How a nanobody can hold a patch of mixed chemistry on a BLUF domain

How does a small binder hold a surface that is greasy in one place and charged in the next? The site here poses that problem. Leucines and valines of the target (V75, L77, L101, V104) lie among charged residues (R46, E63, R66, E76, D105), and exposed backbone offers further hydrogen bonds. A side chain that suits one spot may be wasted a few atoms away.

The target is a BLUF domain-containing protein from Aurantimonadaceae; BLUF domains sense blue light through a bound flavin. The binder is a nanobody, numbered sequentially along the chain shown rather than by an antibody scheme. Everything below, structures and outcomes alike, is computed: none of these binders has been made or tested, and their effects on binding are predictions.

Target sequence: MLIRLTYASQIAADRDRSDIEAIVEQSRPANQRRGITGVLAFHDGRIMQILEGPEREVLALYERIRMDDRHHGVVELQRETIDVVQFERWGMTSRPLADVLLMVDGY

Starting binder: QVQLVESGGGLVQSGDSLRLSCTASGRTFGLRVMGWYRQAPGKRRELVADITRRGNTKYADSVKGRFTISRDNTKDTVYLQMNSLKPEDTAVYYCNAFILRDFEHYWGKGTQVTVSS

Predicted structure:
């Protein structure tokens, strides 16, 4: 079963955009093996991410994200079952926060 | 600009139930997520449960099966039904709301829950 999960958070005070970029790149091989795709936005310390993929893999990744001390205030905004991933062609890519906000249902 | 008012805390015995409620008022447009956190003396504030506008819930492992979160979107109110209370549940319980438009968490002042053995 495939899901889409969206969350928001704030970057930790001692971290910046380069830390986020490193995490994304470091995670790319594992995400590819697990079928996880999506988008990430970072603006002015604010983080939003949409994760798509097999439910088990997405939820396991989200638990690791929630426990990561490089950010705080993690809140799950949306979780839905999907028939097909939307971001497969783009992988995990960075997008402006405004674009990601428009992808969140009921914004 | 958003005010959260909790109610329903108190002193109870082990095994008892309590129901907490929290109402948001003010500029509540975009009230995406509501929930409950708790903080016992000397411990960090921890998530107890939250619920999205669409009804998706998440619970801390320590309360699964005993606590139930629910929400009335027409009243901007979140509820926490706490059953089979244990002394370990003793804490100040804080209402939390995330307003997506503000990209902000708002907090209530907290309500004390004390569970005696």
């Amino acid at each position: 079963m495939l899901i889409r999960l969206t969350y928001a958070s704030q970057i930790a005070a001692d971290r910046d955009r380069s830390d986020i970029e490193a995490i994304v790149e470091q995670s790319r091989p594992a995400n590819q093996r697990r079928g996880i795709t999506g988008v990430l936005a970072f603006h002015d310390g604010r983080i939003m991410q949409i994760l798509e993929g097999p439910e088990r893999e997405v939820l396991a990744l989200y638990e690791r994200i929630r426990m990561d001390d490089r950010h705080h205030g993690v809140v799950e905004l949306q979780r839905e079952t999907i028939d097909v991933v939307q971001f497969e062609r783009w992988g995990m890519t960075s997008r402006p926060l405004a674009d990601v906000l428009l992808m969140v249902d009921g914004y | 600009q958003v005010q959260l008012v909790e109610s329903g805390g108190g002193l109870v015995q082990s095994g008892d139930s309590l129901r907490l409620s929290c109402t948001a008022s003010g500029r509540t447009f975009g009230l995406r997520v509501m929930g409950w956190y708790r903080q016992a003396p000397g411990k960090r504030r921890e998530l107890v449960a939250d619920i999205t506008r669409r009804g998706n819930t998440k619970y801390a492992d320590s309360v699964k099966g005993r606590f139930t979160i629910s929400r009335d979107n027409t009243k901007d109110t979140v509820y926490l039904q706490m059953n089979s209370l244990k002394p370990e549940d003793t804490a100040v319980y804080y209402c939390n709301a995330f307003i997506l438009r503000d990209f902000e968490h708002y907090w209530g002042k907290g309500t004390q829950v004390t569970v005696s053995s």

In the starting model, three loops of the binder meet the target. In CDR1, R32 hydrogen-bonds to Q78 and to the backbone of L77 and D105, while V33 packs on V75 and L77. In CDR2, R54 forms a salt bridge with D105, and K58 lies against R66, a like charge. In CDR3, F98, L100 and F103 cover mostly nonpolar target residues, and H105 hydrogen-bonds to the backbone of G73. Each variant below changes the running best, which at first is this starting binder.

1. Problem: Position 32 of the binder is in CDR1. Is the R32P variant a poorer binder of the target than the running best? Solution: Yes, it is predicted to be a far poorer one, and R32 stays. The arginine packs on the target's L77 and hydrogen-bonds to Q78 and to the backbone of L77 and D105. The proline is not placed with confidence, so its own contacts cannot be read. A likely reason for the loss is that proline's small, nonpolar side chain cannot replace those hydrogen bonds.

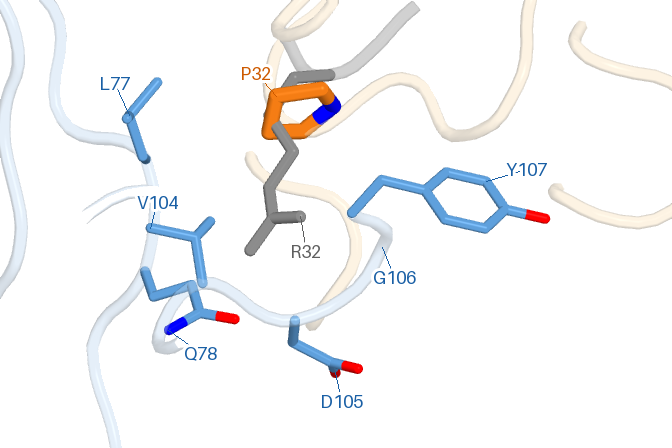
Close-up of R32P, with the old side chain in gray, the new one in orange and target residues, including L77, Q78 and D105, in blue. Throughout, dashed lines are the polar contacts of just the one model drawn; only those that persist from model to model count as bonds in the text.

2. Problem: Position 52 is in CDR2. Could you be kind and say whether after T52N the binder attaches to the target better than before? Solution: Yes, it is predicted to attach better, and N52 joins the running best. The threonine makes only slight contact with the target's E76 and L77. The asparagine packs on L77 and hydrogen-bonds to the backbone of E76. Elsewhere L100 gains packing on L77, while V33 loses L77 and H105 loses V75. The gain probably comes from the asparagine's amide, a polar group that suits exposed backbone.

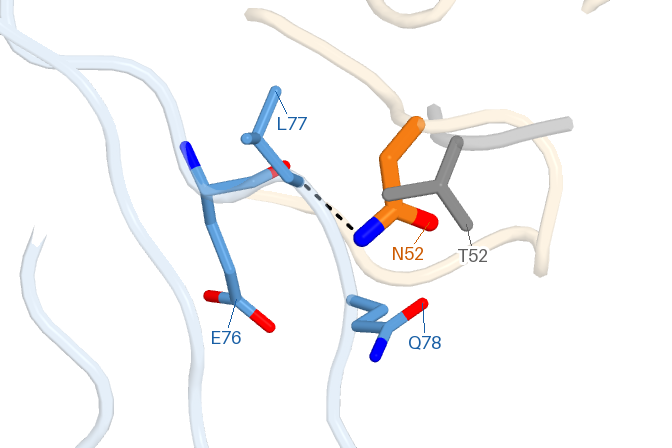
Close-up of T52N with the target's E76, L77 and Q78.

3. Problem: Two substitutions now arrive together, R32K in CDR1 and K58H in CDR2. Does the pair reduce binding to the target? Solution: No, it is predicted to increase it, and both K32 and H58 are carried forward. K32 keeps the arginine's packing on the target's L77 and its hydrogen bond to the backbone of D105, but gives up the one to Q78. At position 58, the lysine's salt bridge with E63 becomes a histidine hydrogen bond to the same residue, and packing on R66 remains. F103 also gains contact with S9. Easing the like charges of K58 and R66 may help, but the two substitutions are not separated here.

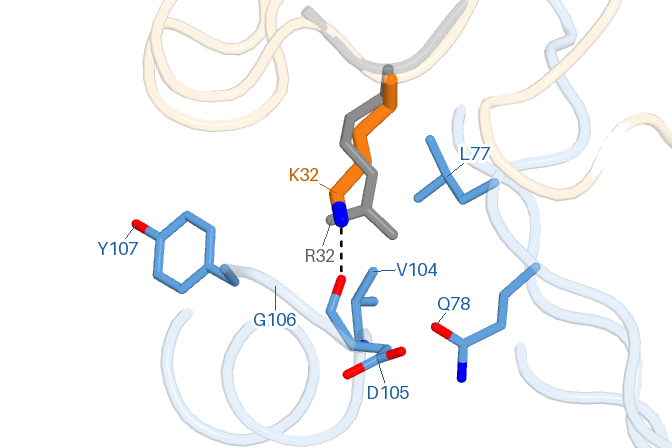
Close-up of R32K with target residues including L77, Q78 and D105.

4. Problem: Position 50 lies at the start of CDR2. Does D50W undermine what the running best already does well against the target? Solution: Yes, the prediction is that it undermines it badly, so D50 stays. The aspartate itself does little, only grazing the target's R66, V74 and V75. The tryptophan packs on E76, but N52 loses its hydrogen bond to the backbone of E76, and H105 loses its packing on G73. Perhaps so large a side chain disturbs neighbors that were already well placed.

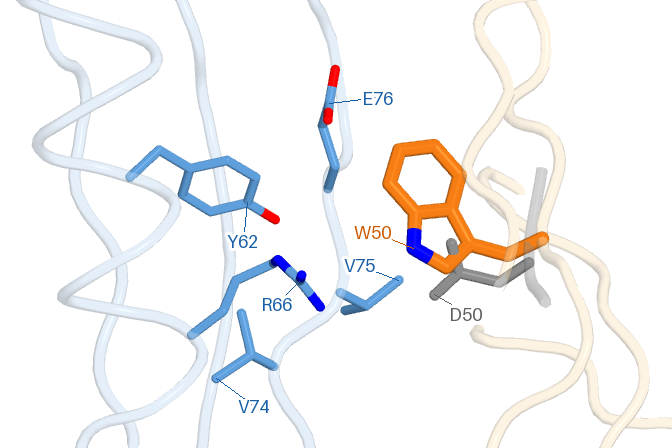
Close-up of D50W with target residues including R66, V75 and E76.

5. Problem: Position 33 is the CDR1 neighbor of K32. If we swap in the V33E variant, does the binder hold onto the target any differently? Solution: Yes, it is predicted to lose hold, and V33 is kept. Valine and glutamate both pack on the target's V75, so the list of contacts at this position does not change. N52 even gains a hydrogen bond to the side chain of E76, while F103 loses S9. The likely cost is one of polarity: a charged group now rests against a nonpolar valine.

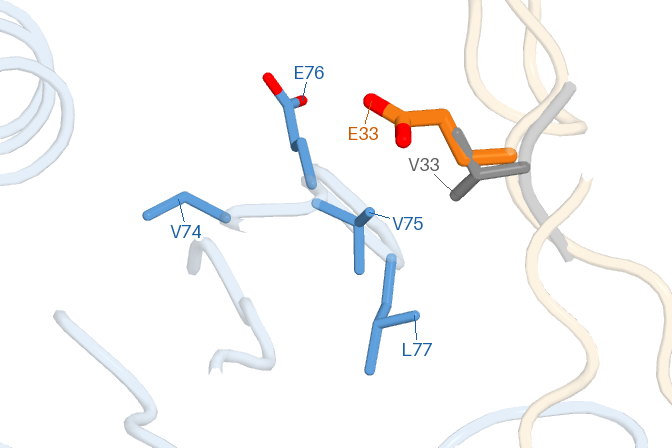
Close-up of V33E with target residues including V75, E76 and L77.

6. Problem: V33E returns, this time with L100M in CDR3. Does this pair leave the binding affinity of the binder intact? Solution: No, affinity is predicted to drop sharply, and neither substitution is kept. L100 packs on five target residues: M48, L77, L101, V104 and Y107. Neither new side chain is placed with confidence, so there are no new contacts to compare. V33E alone gives a smaller predicted loss against the same running best, which suggests that the methionine adds to the harm, though the contacts cannot show how.

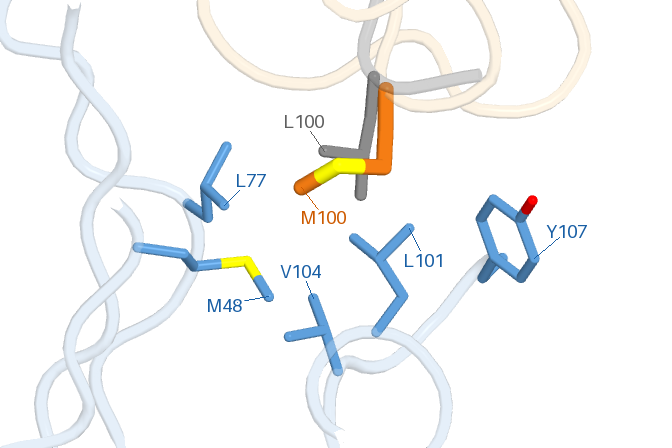
Close-up of L100M with target residues including L77, L101, V104 and Y107.

7. Problem: K32R puts arginine back in CDR1, and F98Y comes with it in CDR3. Is this double variant a poorer binder of the target than the running best? Solution: Yes, it is predicted to be poorer, and K32 and F98 remain. Both new side chains keep the contacts of the old ones: position 32 with the target's L77 and the backbone of D105, position 98 with A8, V75 and L77. The changes lie nearby. The backbone of F103 hydrogen-bonds to R46 and E104 forms a salt bridge with it, but L100 loses L77 and V104, and F103 loses A8. The lost nonpolar packing may outweigh the polar gains; which substitution is responsible stays open.

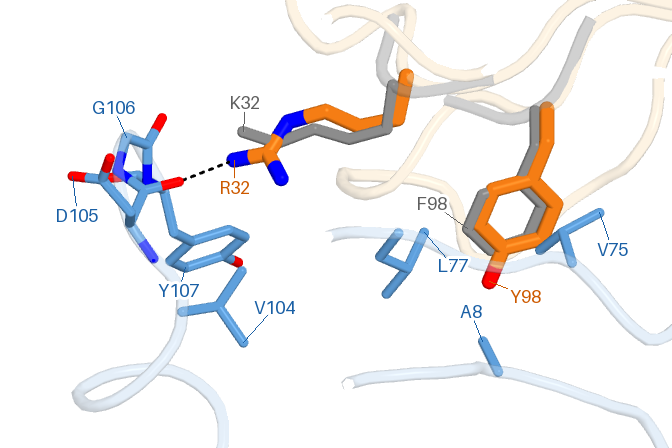
Close-up of K32R and F98Y with target residues including A8, V75, L77 and D105.

8. Problem: The target's E76 is negative, and N52K places a positive charge in CDR2 beside it. Could you be kind and say whether the binder now attaches to the target better than before? Solution: No, it is predicted to attach far less well, and N52 stays. The lysine does form a salt bridge with E76. In exchange, the asparagine's hydrogen bond to the backbone of E76 and its packing on L77 disappear. N56 also loses R79, H58 loses R66 and L100 loses L77, against small gains by R54 on D105 and H105 on V75. One new charge pair seems not to repay so much lost contact.

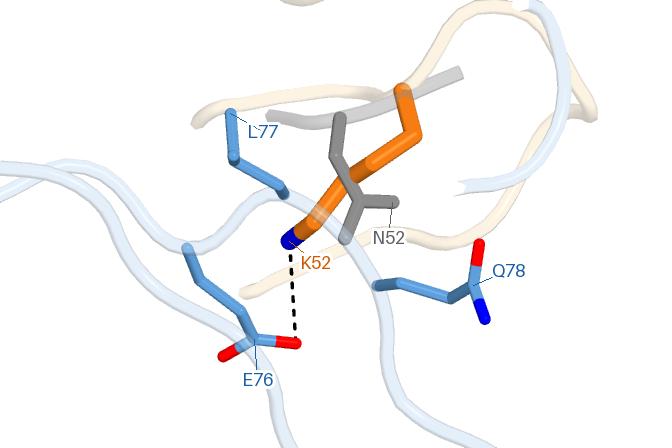
Close-up of N52K with the target's E76, L77 and Q78.

9. Problem: N52T restores the starting residue at position 52, now beside K32 and H58. Does it reduce binding to the target? Solution: Yes, it is predicted to reduce it greatly, so N52 is kept. The threonine only grazes the target's E76, where the asparagine hydrogen-bonds to that residue's backbone and packs on L77. K32 loses its packing on L77 as well. Threonine is smaller and has no amide, which probably explains the weaker contact.

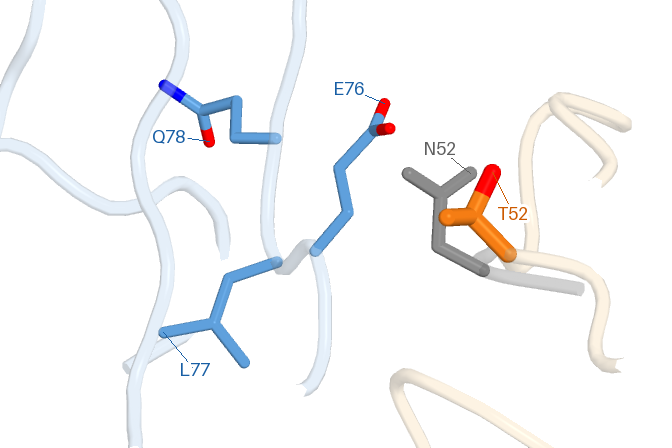
Close-up of N52T with the target's E76, L77 and Q78.

10. Problem: Position 54 is at the tip of CDR2. Does R54Q undermine what the running best already does well against the target? Solution: No, it is predicted to build on it, and Q54 is carried forward. The arginine's salt bridge with the target's D105, present in the starting model, has by now faded to a slight contact. The glutamine packs on Q78 and hydrogen-bonds to the backbone of R79. A neutral, polar side chain plausibly suits this polar stretch better than a charge with little to pair with.

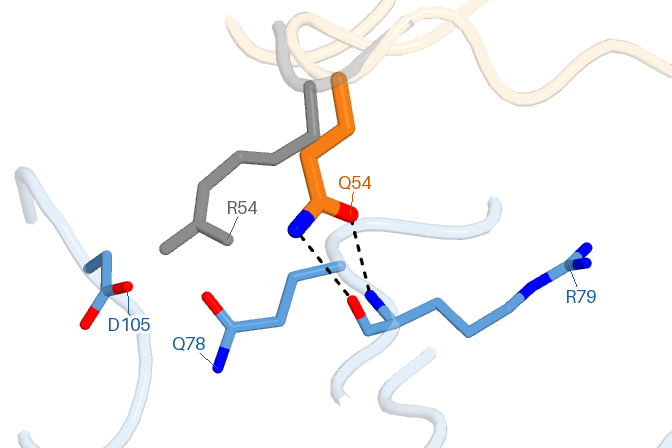
Close-up of R54Q with the target's Q78, R79 and D105.

11. Problem: V33I enlarges a CDR1 side chain, while F103D puts a charge in CDR3. If we swap in this double variant, does the binder hold onto the target any differently? Solution: Yes, it is predicted to lose much of its hold, and V33 and F103 stay. I33 keeps V75 and adds the target's L77. D103 forms a salt bridge with R46, but gives up the phenylalanine's packing on A8, S9 and M48. F98 also loses A8, and H105 loses both its contacts with G73. The small, charged aspartate cannot fill the phenylalanine's nonpolar role, a likely cause, though the pair is not separated.

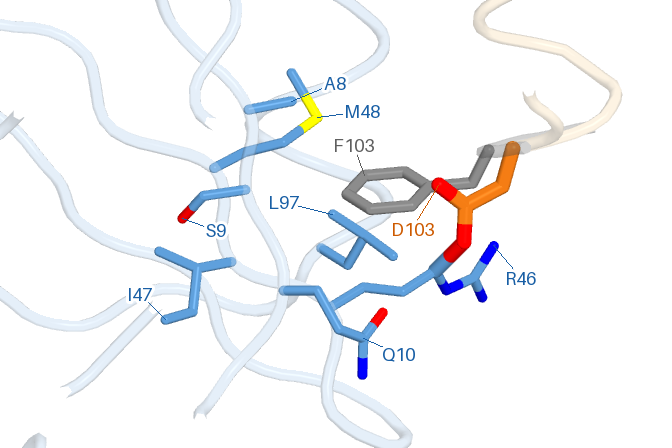
Close-up of F103D with target residues including A8, S9, R46 and M48.

12. Problem: Two CDR3 side chains change at once, L100Y and F103L. Does the pair leave the binding affinity of the binder intact? Solution: No, affinity is predicted to drop sharply, and L100 and F103 stay. Y100 still packs on the target's L77, L101 and V104, but trades Y107 for G106. L103 packs on R46 and L97, losing A8, S9 and M48, though its backbone hydrogen-bonds to R46. There are other gains: K32 with Q78, V33 with L77, and E104 in a salt bridge with R46. The contacts do not fully explain so large a loss; the smaller reach of leucine at 103 may be part of it.

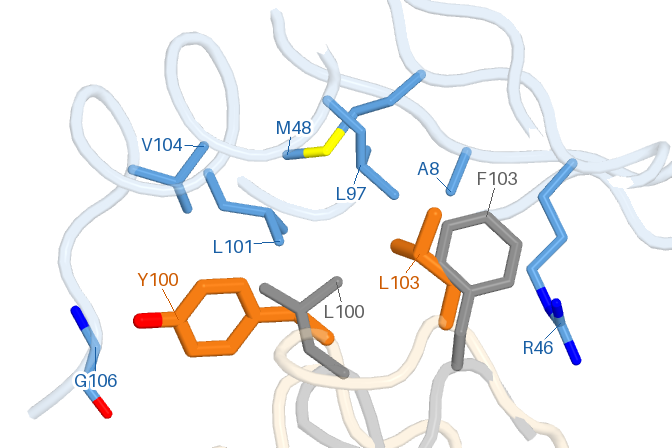
Close-up of L100Y and F103L with target residues including A8, R46, L101 and V104.

13. Problem: N52T appears again, but Q54 is now its neighbor in CDR2. Is this variant a poorer binder of the target than the running best? Solution: Yes, it is predicted to be poorer, though not by the wide margin seen before Q54 was present, and N52 stays. The threonine packs on the target's E76 but lacks the asparagine's hydrogen bond to its backbone. N56 exchanges packing on E76 for a hydrogen bond to it, and Q54 loses its packing on Q78. The missing amide is again the likely reason.

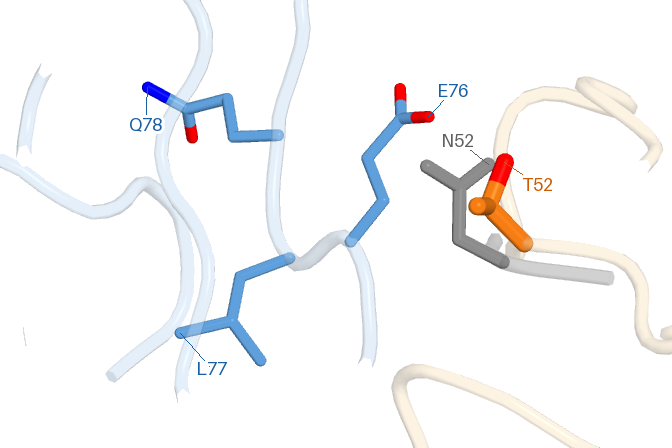
Close-up of N52T, beside Q54, with the target's E76, L77 and Q78.

14. Problem: N56G strips a side chain from CDR2, while L100W enlarges one in CDR3. Could you be kind and say whether the binder attaches to the target better than before? Solution: No, it is predicted to attach far less well, and N56 and L100 remain. N56 packs on the target's E76 and R79; the glycine only brushes E76. W100 keeps L77 and L101 and gains M48, but loses V104 and Y107. New hydrogen bonds from N52 to E76 and from H58 to R66 come as K32 loses the backbone of D105, H58 loses E76 and F103 loses M48. Glycine has no side chain to pack with, which may account for part of the loss; the tryptophan's share is unknown.

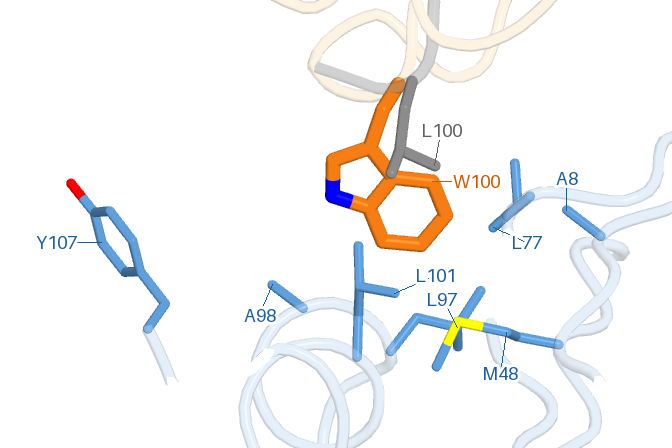
Close-up of L100W with target residues including M48, L77, L101 and Y107.

15. Problem: F98W replaces one large aromatic side chain in CDR3 with another. Does it reduce binding to the target? Solution: No, predicted binding holds at about the same level; with no gain, F98 stays in the running best. Both side chains pack on the target's A8, V75 and L77. L100 does lose L77 and L101, yet the prediction hardly moves. Tryptophan is also large, aromatic and mostly nonpolar, so it can plausibly do the same job.

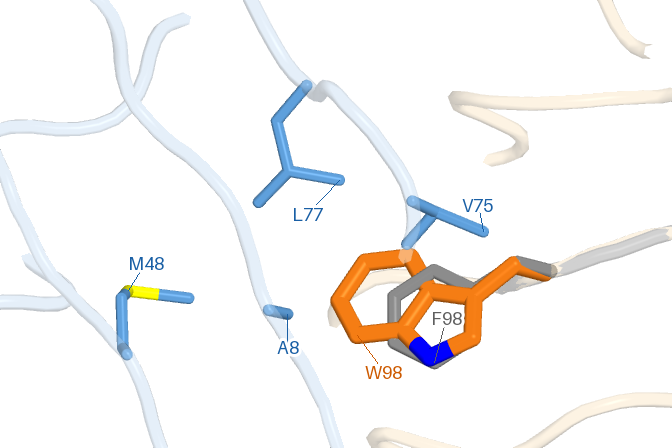
Close-up of F98W with the target's A8, M48, V75 and L77.

16. Problem: H105F, near the end of CDR3, exchanges a polar ring for a nonpolar one. Does it undermine what the running best already does well against the target? Solution: Yes, the prediction is that it undermines it badly, and H105 stays. The histidine packs on the target's G73 and hydrogen-bonds to its backbone. The phenylalanine loses both and packs instead on S9, Q10, R46 and V75. K32 gains Q78, V33 gains L77 and F103 gains H43, while K32 loses L77, N56 loses R79 and H58 loses Y62. Phenylalanine's side chain cannot make the histidine's hydrogen bond, and the added packing seems not to compensate.

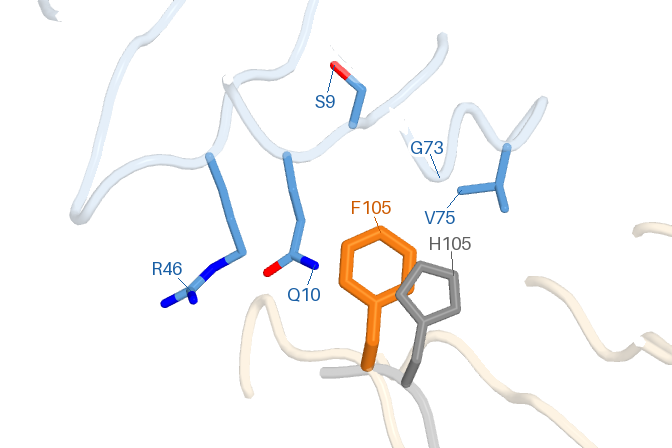
Close-up of H105F with target residues including S9, R46, G73 and V75.

The best design overall is therefore the running best that R54Q produced. It differs from the starting binder by R32K, T52N, R54Q and K58H, and is predicted to bind far better.

Final binder: QVQLVESGGGLVQSGDSLRLSCTASGRTFGLKVMGWYRQAPGKRRELVADINRQGNTHYADSVKGRFTISRDNTKDTVYLQMNSLKPEDTAVYYCNAFILRDFEHYWGKGTQVTVSS

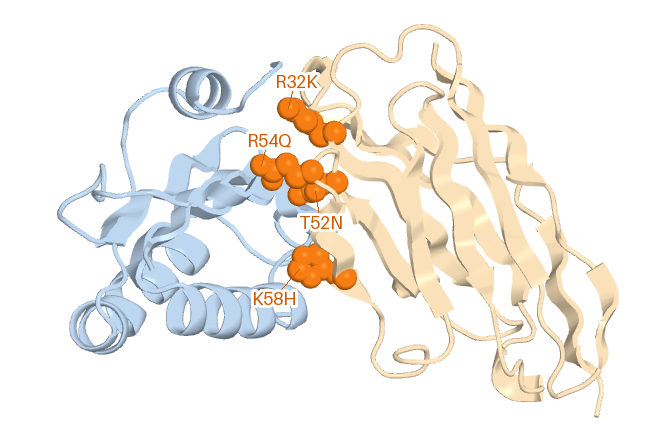
The whole final complex, with the target in pale blue, the binder in pale orange and the side chains that differ from the start as orange spheres.

What, then, does this target want from a binder? In CDR2, the predictions favor neutral polar side chains that meet exposed backbone. N52 reaches the backbone of E76, and both threonine and lysine do worse there; Q54 reaches the backbone of R79 and improves on arginine. H58, beside E63, E76 and R66, is favored over lysine, but only as part of a pair with K32. D50 hardly touches the target, yet tryptophan in its place is strongly disfavored.

In CDR1, position 32 wants a long side chain that can pack on L77 and hydrogen-bond to the backbone of D105. Proline fails there; lysine over arginine is a weaker lesson, since each exchange came with another substitution. Position 33, against V75, favors a nonpolar residue over glutamate.

In CDR3, F98 wants a large aromatic side chain, with tryptophan about as good. L100 and F103 look best as they are, though every replacement there came in a pair. H105 wants to keep its hydrogen bond to the backbone of G73. The things to avoid are a charge placed on the nonpolar patch, bulk added where neighbors already fit, and a new salt bridge bought with established packing and hydrogen bonds.